Fitting a minibinder to an acidic face of a barstar domain

A surface crowded with carboxylates is awkward to bind, because each is comfortable in water and a partner must compensate for any water it displaces. That was the problem posed by this site on a barstar (barnase inhibitor) domain-containing protein from Dermacoccaceae. All structures and binding effects described here were computed rather than measured.

The target sequence: MSSLTVTLARKESAVLRSQRSVREIAAVGERAGWTVVGLALEAPTDKAAFLDKCADAFDLPDWFGHNWDALADCIDDIQHEPGTLVVFDGAHHLAEHDLEVVRQIFTERVDLGPQPFVVVATSGAAGRDTDKP

The starting minibinder, 66 residues long: PAYYRYLQYRSIEDADTPEEADRVYRERLELLREGLEEARGDGEEYERILRKYRRNLRRYRRFLAA

Here is the predicted structure of the unmutated complex.
């Protein structure tokens, strides 16, 4: 039984790492009935591009201010039952200083949020060729 | 929505000095306190704003400790 499967079954919040593919992780979340959010970076990504990807992945409102503080505020408002699983692929595409901010935002939501929230950071090639027939 | 408008236009990452960052945190926390007062009687909205207040207070305490 994987650490992820146990975490979701217990309705716990966590930031985890995995060697498993995005597809495998997403399937675990879907089978557990959690809302699955895919956050995939396929190329070097600056702050503005990352915020755009977050707006799409989390379906953020039209008034979303494109800055880190606004992202943290919007993440704070996400509420799904039984919880939210974020599959974060390609974190190495962010500059280290941006990644540290992103890690802080996710950790704050894990620590302070009202519902279970899990982020799994992958190192796999998930998302490559997933858009092809 | 004064707190929300503040986030669109003023961010910690735009502060050039520690004094400016401190002012941004203080203004943000004041707006959140005002929001809590306005949300009295609306328990869901009150709790929503309270979470934002707690997050920003935690960040401000870390900033002061740095």
């Amino acid at each position: 039984m994987s650490s992820l499967t146990v975490t979701l079954a217990r309705k716990e919040s966590a930031v985890l790492r995995s060697q498993r593919s995005v597809r495998e992780i997403a399937a675990v979340g879907e089978r557990a009935g959690w809302t699955v959010v895919g956050l995939a970076l396929e190329a070097p990504t600056d702050k503005a591009a990352f915020l755009d990807k977050c707006a799409d992945a989390f379906d953020l409102p039209d008034w979303f201010g494109h800055n880190w503080d606004a992202l943290a505020d919007c993440i704070d408002d996400i509420q799904h039952e039984p919880g939210t699983l974020v599959v974060f692929d390609g974190a190495h595409h962010l500059a280290e200083h941006d990644l540290e901010v992103v890690r802080q935002i996710f950790t704050e939501r894990v620590d302070l949020g009202p519902q279970p929230f899990v982020v799994v950071a992958t190192s796999g090639a998930a998302g490559r060729d997933t858009d092809k027939p | 929505p004064a707190y929300y408008r503040y986030l669109q236009y003023r961010s910690i990452e735009d502060a050039d000095t520690p004094e400016e960052a401190d002012r941004v945190y203080r203004e943000r926390l004041e707006l959140l306190r005002e929001g809590l007062e306005e949300a009295r009687g609306d328990g869901e909205e009150y709790e929503r704003i309270l979470r934002k207040y707690r997050r920003n207070l935690r960040r401000y305490r870390r900033f002061l400790a740095a």

The binder's third helix laid arginines and a lysine across the target's acids, from Asp69 to Asp111, while the loop after its first helix sat beside the target's Lys47, Trp68 and Asp69. Each variant was made from the best design so far, the incumbent, and compared with it.

The first variant combined Glu13Ile and Arg59Ser, and its predicted affinity fell far below the incumbent's. In the binder's loop, Glu13 had formed a salt bridge with target Lys47, while Arg59 on helix 3 had paired with target Asp69 and Glu108. Neither replacement was charged, and no reliable bound arrangement emerged.

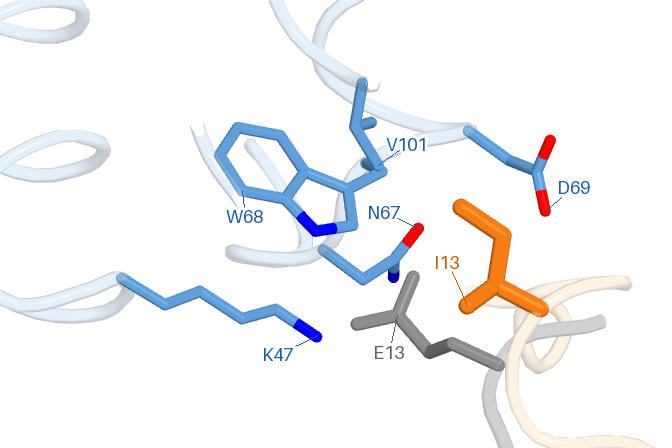
Glu13Ile, with the old side chain in gray, the new one in orange, and target residues including Lys47, Trp68 and Asp69 in blue. Dashes in these pictures mark polar contacts in a single prediction; the discussion ignores those that don't recur across predictions.

When Tyr4Val, Ser11Tyr and Glu13Trp were introduced, binding was predicted to weaken. The binder's Tyr4, on helix 1, had made no lasting contact, but its Ser11 had hydrogen-bonded to target Asp69. Bulky rings may have suited this polar loop poorly, though the complex was too uncertain to tell.

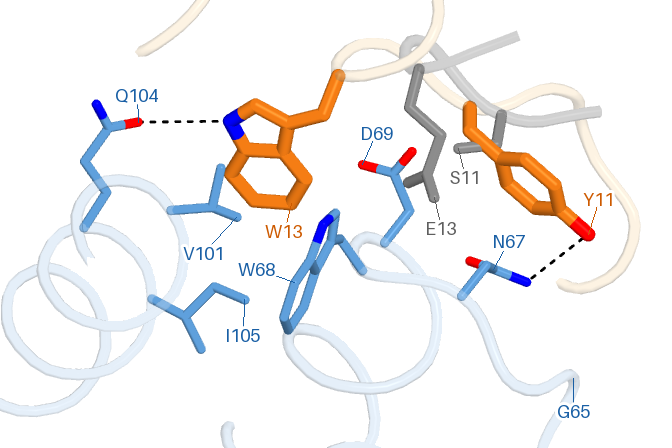
Glu13Trp and Ser11Tyr near the target's Asn67, Trp68 and Asp69.

Carrying Glu13Lys, Arg28Ile and Arg58Met, the binder was expected to be much weaker. The first mutation reversed the charge facing target Lys47. The others removed salt bridges from helix 2 to target Asp69 and from helix 3 to target Asp111. The variant's position on the target was unresolved.

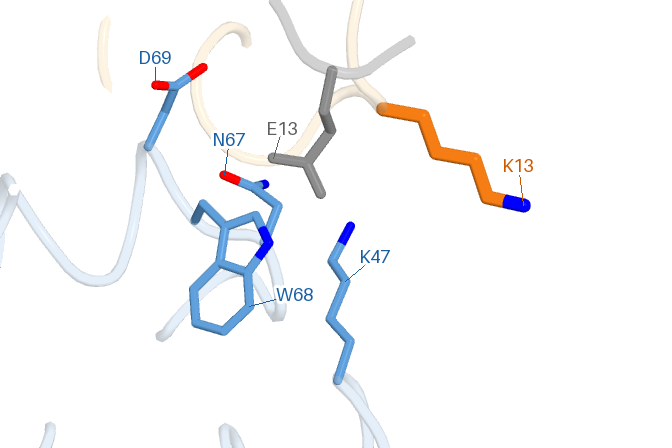
Glu13Lys, overlaid on the incumbent's pose, beside target Lys47, Trp68 and Asp69.

Computed affinity for the Glu13Gln, Lys52Asn and Arg59His variant declined steeply. The binder's Lys52, on helix 3, had paired with target Asp73, Asp76 and Asp77. Amides and a mostly neutral histidine can hydrogen-bond but probably could not replace full charges, and no dependable complex appeared.

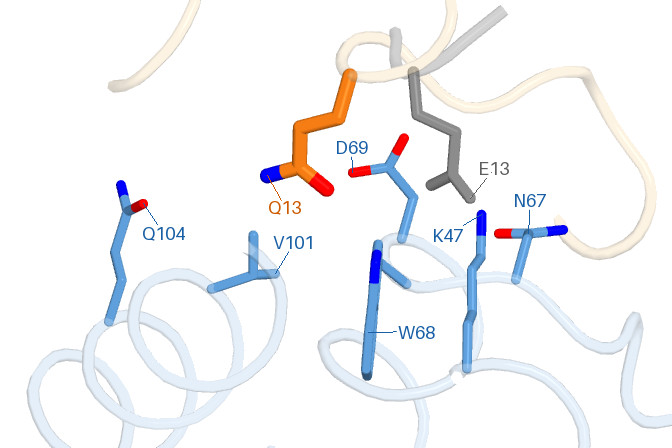
Glu13Gln with the target's Lys47, Trp68 and Asp69.

With Glu13His, Arg51His and Lys52His introduced, modelled binding weakened greatly. The binder's Arg51 had rested against target Pro114, while its Glu13 and Lys52 had supplied salt bridges. Histidine offers less reach than arginine or lysine and little charge, a plausible explanation, although the new contacts could not be assigned.

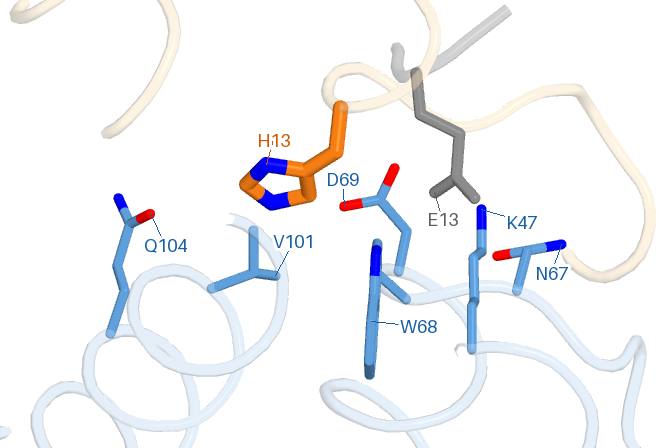
Glu13His near target Lys47, Asn67 and Trp68.

Carrying Glu45Leu and Arg62Ala, both on helix 3, the design was predicted to bind more strongly and became the incumbent. Position 45 had no steady contact before or after, and Ala62 gave up a salt bridge to target Glu108. Elsewhere, binder Tyr6 gained packing and a hydrogen bond with target Asp73, and binder Arg51 bonded to the backbone of target Asp76, while binder Lys52 lost its bridges to both acids. The benefit may have come from this rearrangement, but neither mutation could be credited alone.

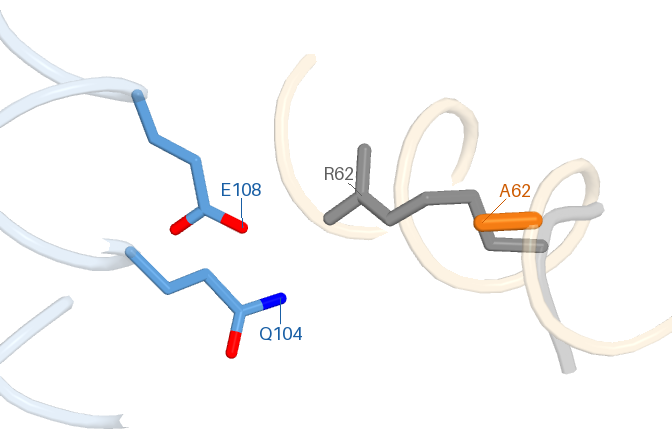
Arg62Ala beside the target's Gln104 and Glu108.

The Arg48His, Arg51Lys and Arg55Lys variant's computed affinity dropped far below the new incumbent's. On helix 3, Arg48 had leaned on target Asp77, Arg51 had paired with it, and Arg55 had bridged target Asp73 and Asp76. Lysine keeps the charge but lacks arginine's broad hydrogen-bonding head, so shape may have mattered. No trustworthy complex was available to check this.

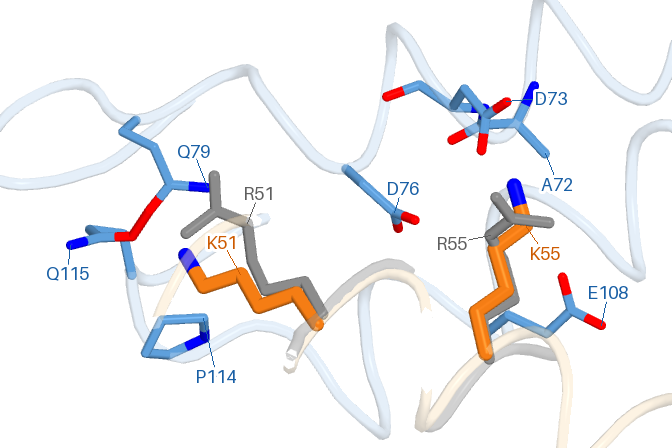
Arg55Lys and Arg51Lys, overlaid on the incumbent's pose, near target Asp73, Asp76 and Pro114.

When Lys52Arg and Arg58Asn went in, binding was predicted to weaken. The binder's Arg52 kept the salt bridge to target Asp77 and added one to Asp73. Its Asn58, however, only grazed target Leu112, where arginine had lain against that leucine and paired with target Asp111. That loss seemed the likelier cause, though binder Arg55 also stopped packing against target Asp76.

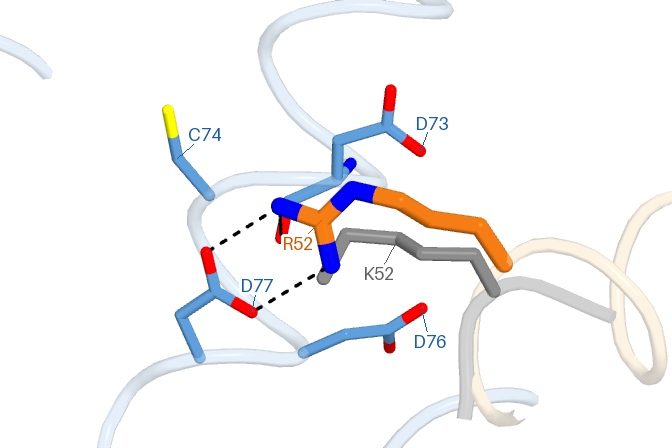
Lys52Arg among the target's Asp73, Asp76 and Asp77.

Bearing Arg48Val and Arg59Glu, the binder was expected to be far weaker. Valine probably could not reach target Asp77, and Glu59 put a negative charge where arginine had joined target Asp69 and Glu108. Repulsion was a reasonable suspect, but the binder found no convincing placement.

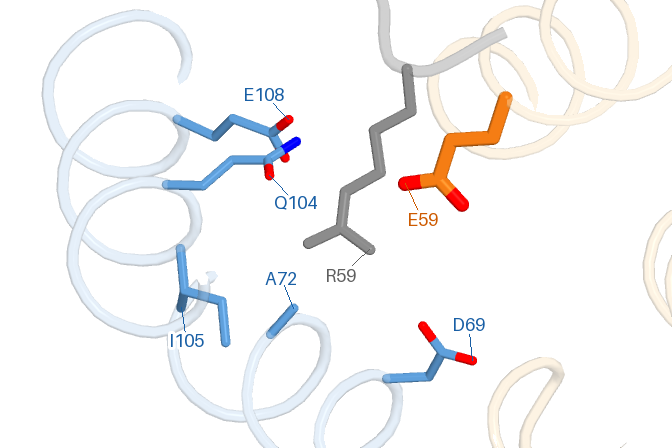
Arg59Glu with the target's Asp69, Ala72 and Glu108.

The Glu30Ala and Arg40Ala variant's predicted affinity improved, and both mutations were carried forward. Neither position, on helix 2 and the following loop respectively, held a steady contact before or after. Binder Ser11 gained packing against target Asp69 and binder Arg55 lost it against target Asp73, which did not clearly explain the gain.

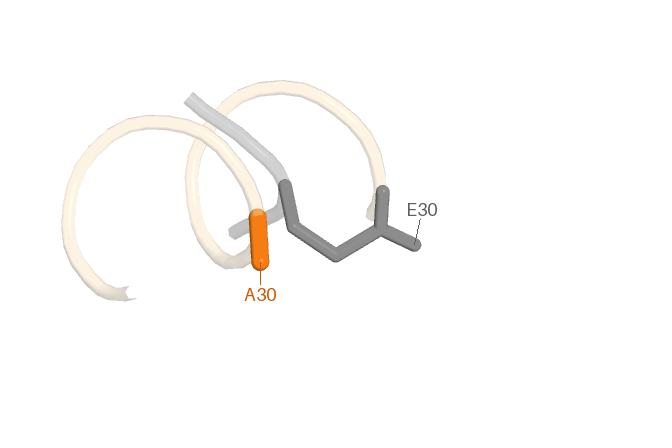
Glu30Ala, with no target residue close enough to draw.

With Arg51Lys, Lys52Arg and Arg55Asn introduced, modelled binding weakened sharply. In this incumbent, Arg51 and Lys52 had paired with target Asp76, and Arg55 had lain across target Ala72 and Glu108 while bridging to Asp73. The new geometry was uncertain. Only position 55 lost its charge, but the other swaps could also have contributed.

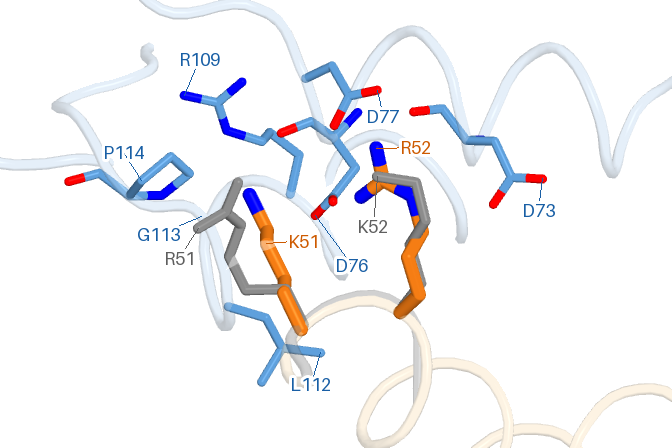
Arg51Lys and Lys52Arg, overlaid on the incumbent's pose, near target Asp76, Asp77 and Pro114.

Carrying Glu13Asp and Glu44Ala, the design was predicted to bind about as well as the incumbent, which stayed. The binder's Asp13 preserved the salt bridge to target Lys47, along with the packing and backbone hydrogen bond at target Trp68, so a shorter acid apparently sufficed. Position 44, on helix 3, made no steady contact either way.

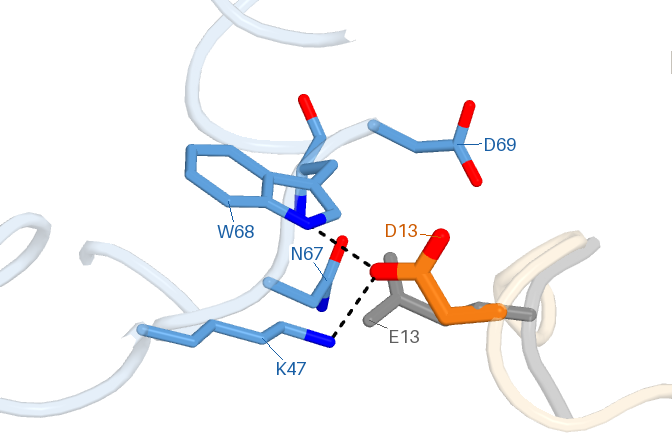
Glu13Asp beside target Lys47, Trp68 and Asp69.

Computed affinity for the Leu7Ile and Glu13Arg variant fell a long way. On helix 1, Ile7 lost leucine's glancing contact with target Asp73. The binder's Arg13 still lay against target Trp68 and reached Val101 and Gln104, but lost the links to target Lys47 and the Trp68 backbone. The new contacts apparently did not repay that loss.

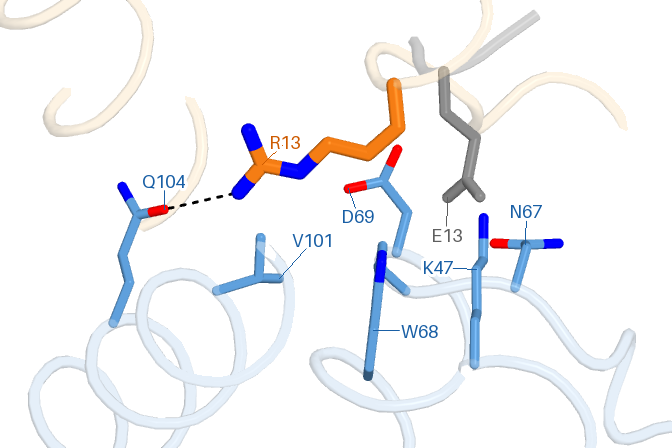
Glu13Arg with the target's Lys47, Trp68, Val101 and Gln104.

When Tyr6His, Arg48Tyr and Lys52Asn were introduced, binding was predicted to weaken greatly. The binder's Tyr6 had hydrogen-bonded to target Asp73, and its Arg48 and Lys52 had both paired with target Asp77. Stripping positive charge from this patch probably hurt, though the bound structure remained unsettled.

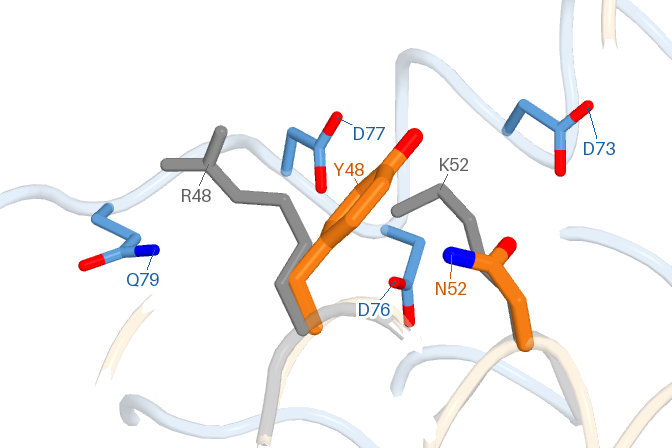
Arg48Tyr and Lys52Asn, overlaid on the incumbent's pose, near target Asp73, Asp76 and Asp77.

Bearing Tyr6Lys, Ser11Asn and Lys52Arg, the binder was expected to be much weaker. Despite its charge, Lys6 did not keep tyrosine's hold on target Asp73. Binder Asn11 merely brushed target Asp69, losing serine's hydrogen bond, and binder Arg52 traded a bridge to target Asp76 for one to Asp73. Extra positive charge seemed no substitute for well-placed hydroxyls.

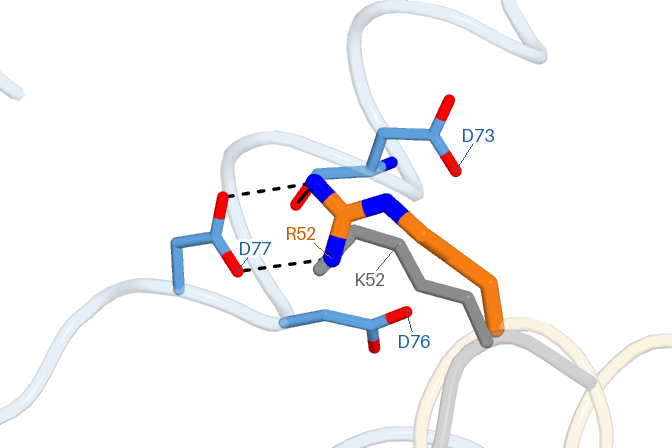
Lys52Arg beside target Asp73, Asp76 and Asp77.

The Ile12Val, Asp16Lys and Glu44Ala variant's predicted affinity improved, making it the incumbent. In the binder's loop, Val12 kept the backbone hydrogen bond to target Asp69, while positions 16 and 44 still had no steady partners. The contacts did not explain the gain. A more positive binder may have suited the acidic surface at long range, though Glu44Ala had brought no evident benefit alongside Glu13Asp.

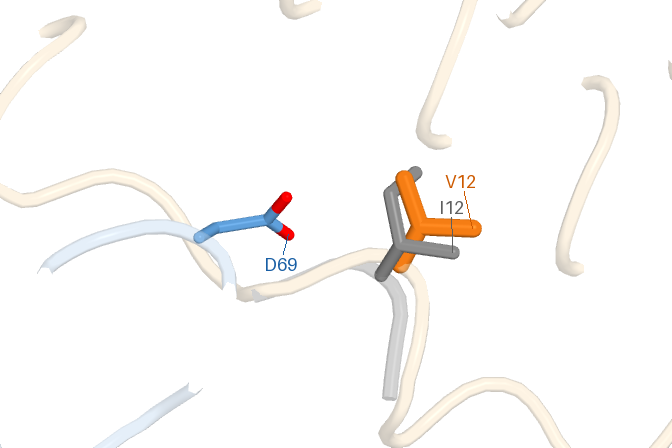
Ile12Val next to the target's Asp69.

With Val12Ala and Glu37Arg introduced, modelled binding stayed about the same, and the incumbent was kept. Binder Ala12 only skimmed target Asp69, but binder Glu13 gained a hydrogen bond to that residue's backbone. On helix 2, position 37 still lacked a steady contact. Binder Arg58 switched from target Asp111 to Glu108, and binder Arg51 lost its bridge to target Asp77. These shifts may have roughly cancelled.

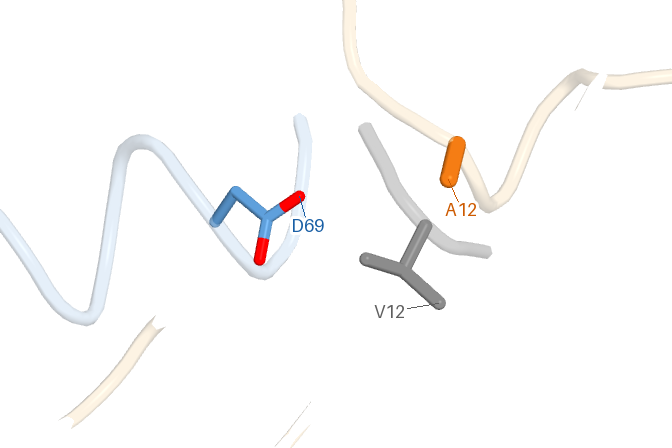
Val12Ala next to the target's Asp69.

The best design overall therefore carried Ile12Val, Asp16Lys, Glu30Ala, Arg40Ala, Glu44Ala, Glu45Leu and Arg62Ala. It was predicted to bind far better than the starting design, with a confidently modelled interface.

Its sequence: PAYYRYLQYRSVEDAKTPEEADRVYRERLALLREGLEEAAGDGALYERILRKYRRNLRRYRAFLAA

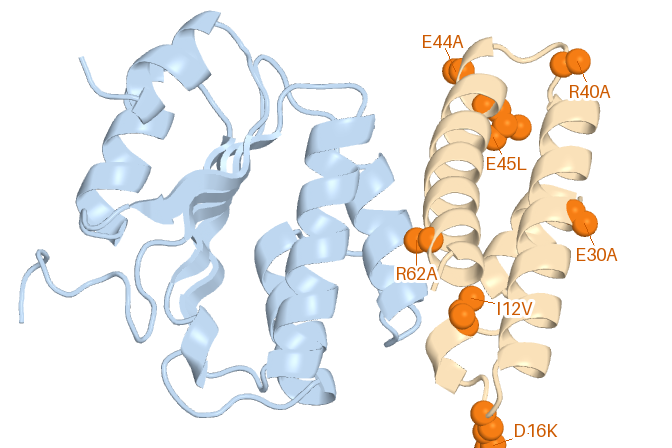
The whole final complex, with the target pale blue, the binder pale orange, and side chains that differ from the start as orange spheres.

For this target, the predictions favored a strip of long, positive side chains on binder helix 3: Arg48, Arg51 and Lys52 over target Asp76 and Asp77, Arg55 at target Asp73, Arg58 at target Asp111, and Arg59 between target Asp69 and Glu108. The binder's Arg28, Ser11 hydroxyl and position 12 backbone also held target Asp69, and its Tyr6 offered a ring and hydroxyl to target Asp73. Binder position 13 appeared to need an acid, either glutamate or aspartate, facing target Lys47.

The predictions disfavored variants that neutralized or reversed that acid, replaced those hydroxyl-bearing residues, or shortened the basic side chains from positions 48 to 59, although mutations always came in groups, so each position's role remained an inference. The predicted gains came from leaving those side chains intact and changing positions mostly outside the direct interface.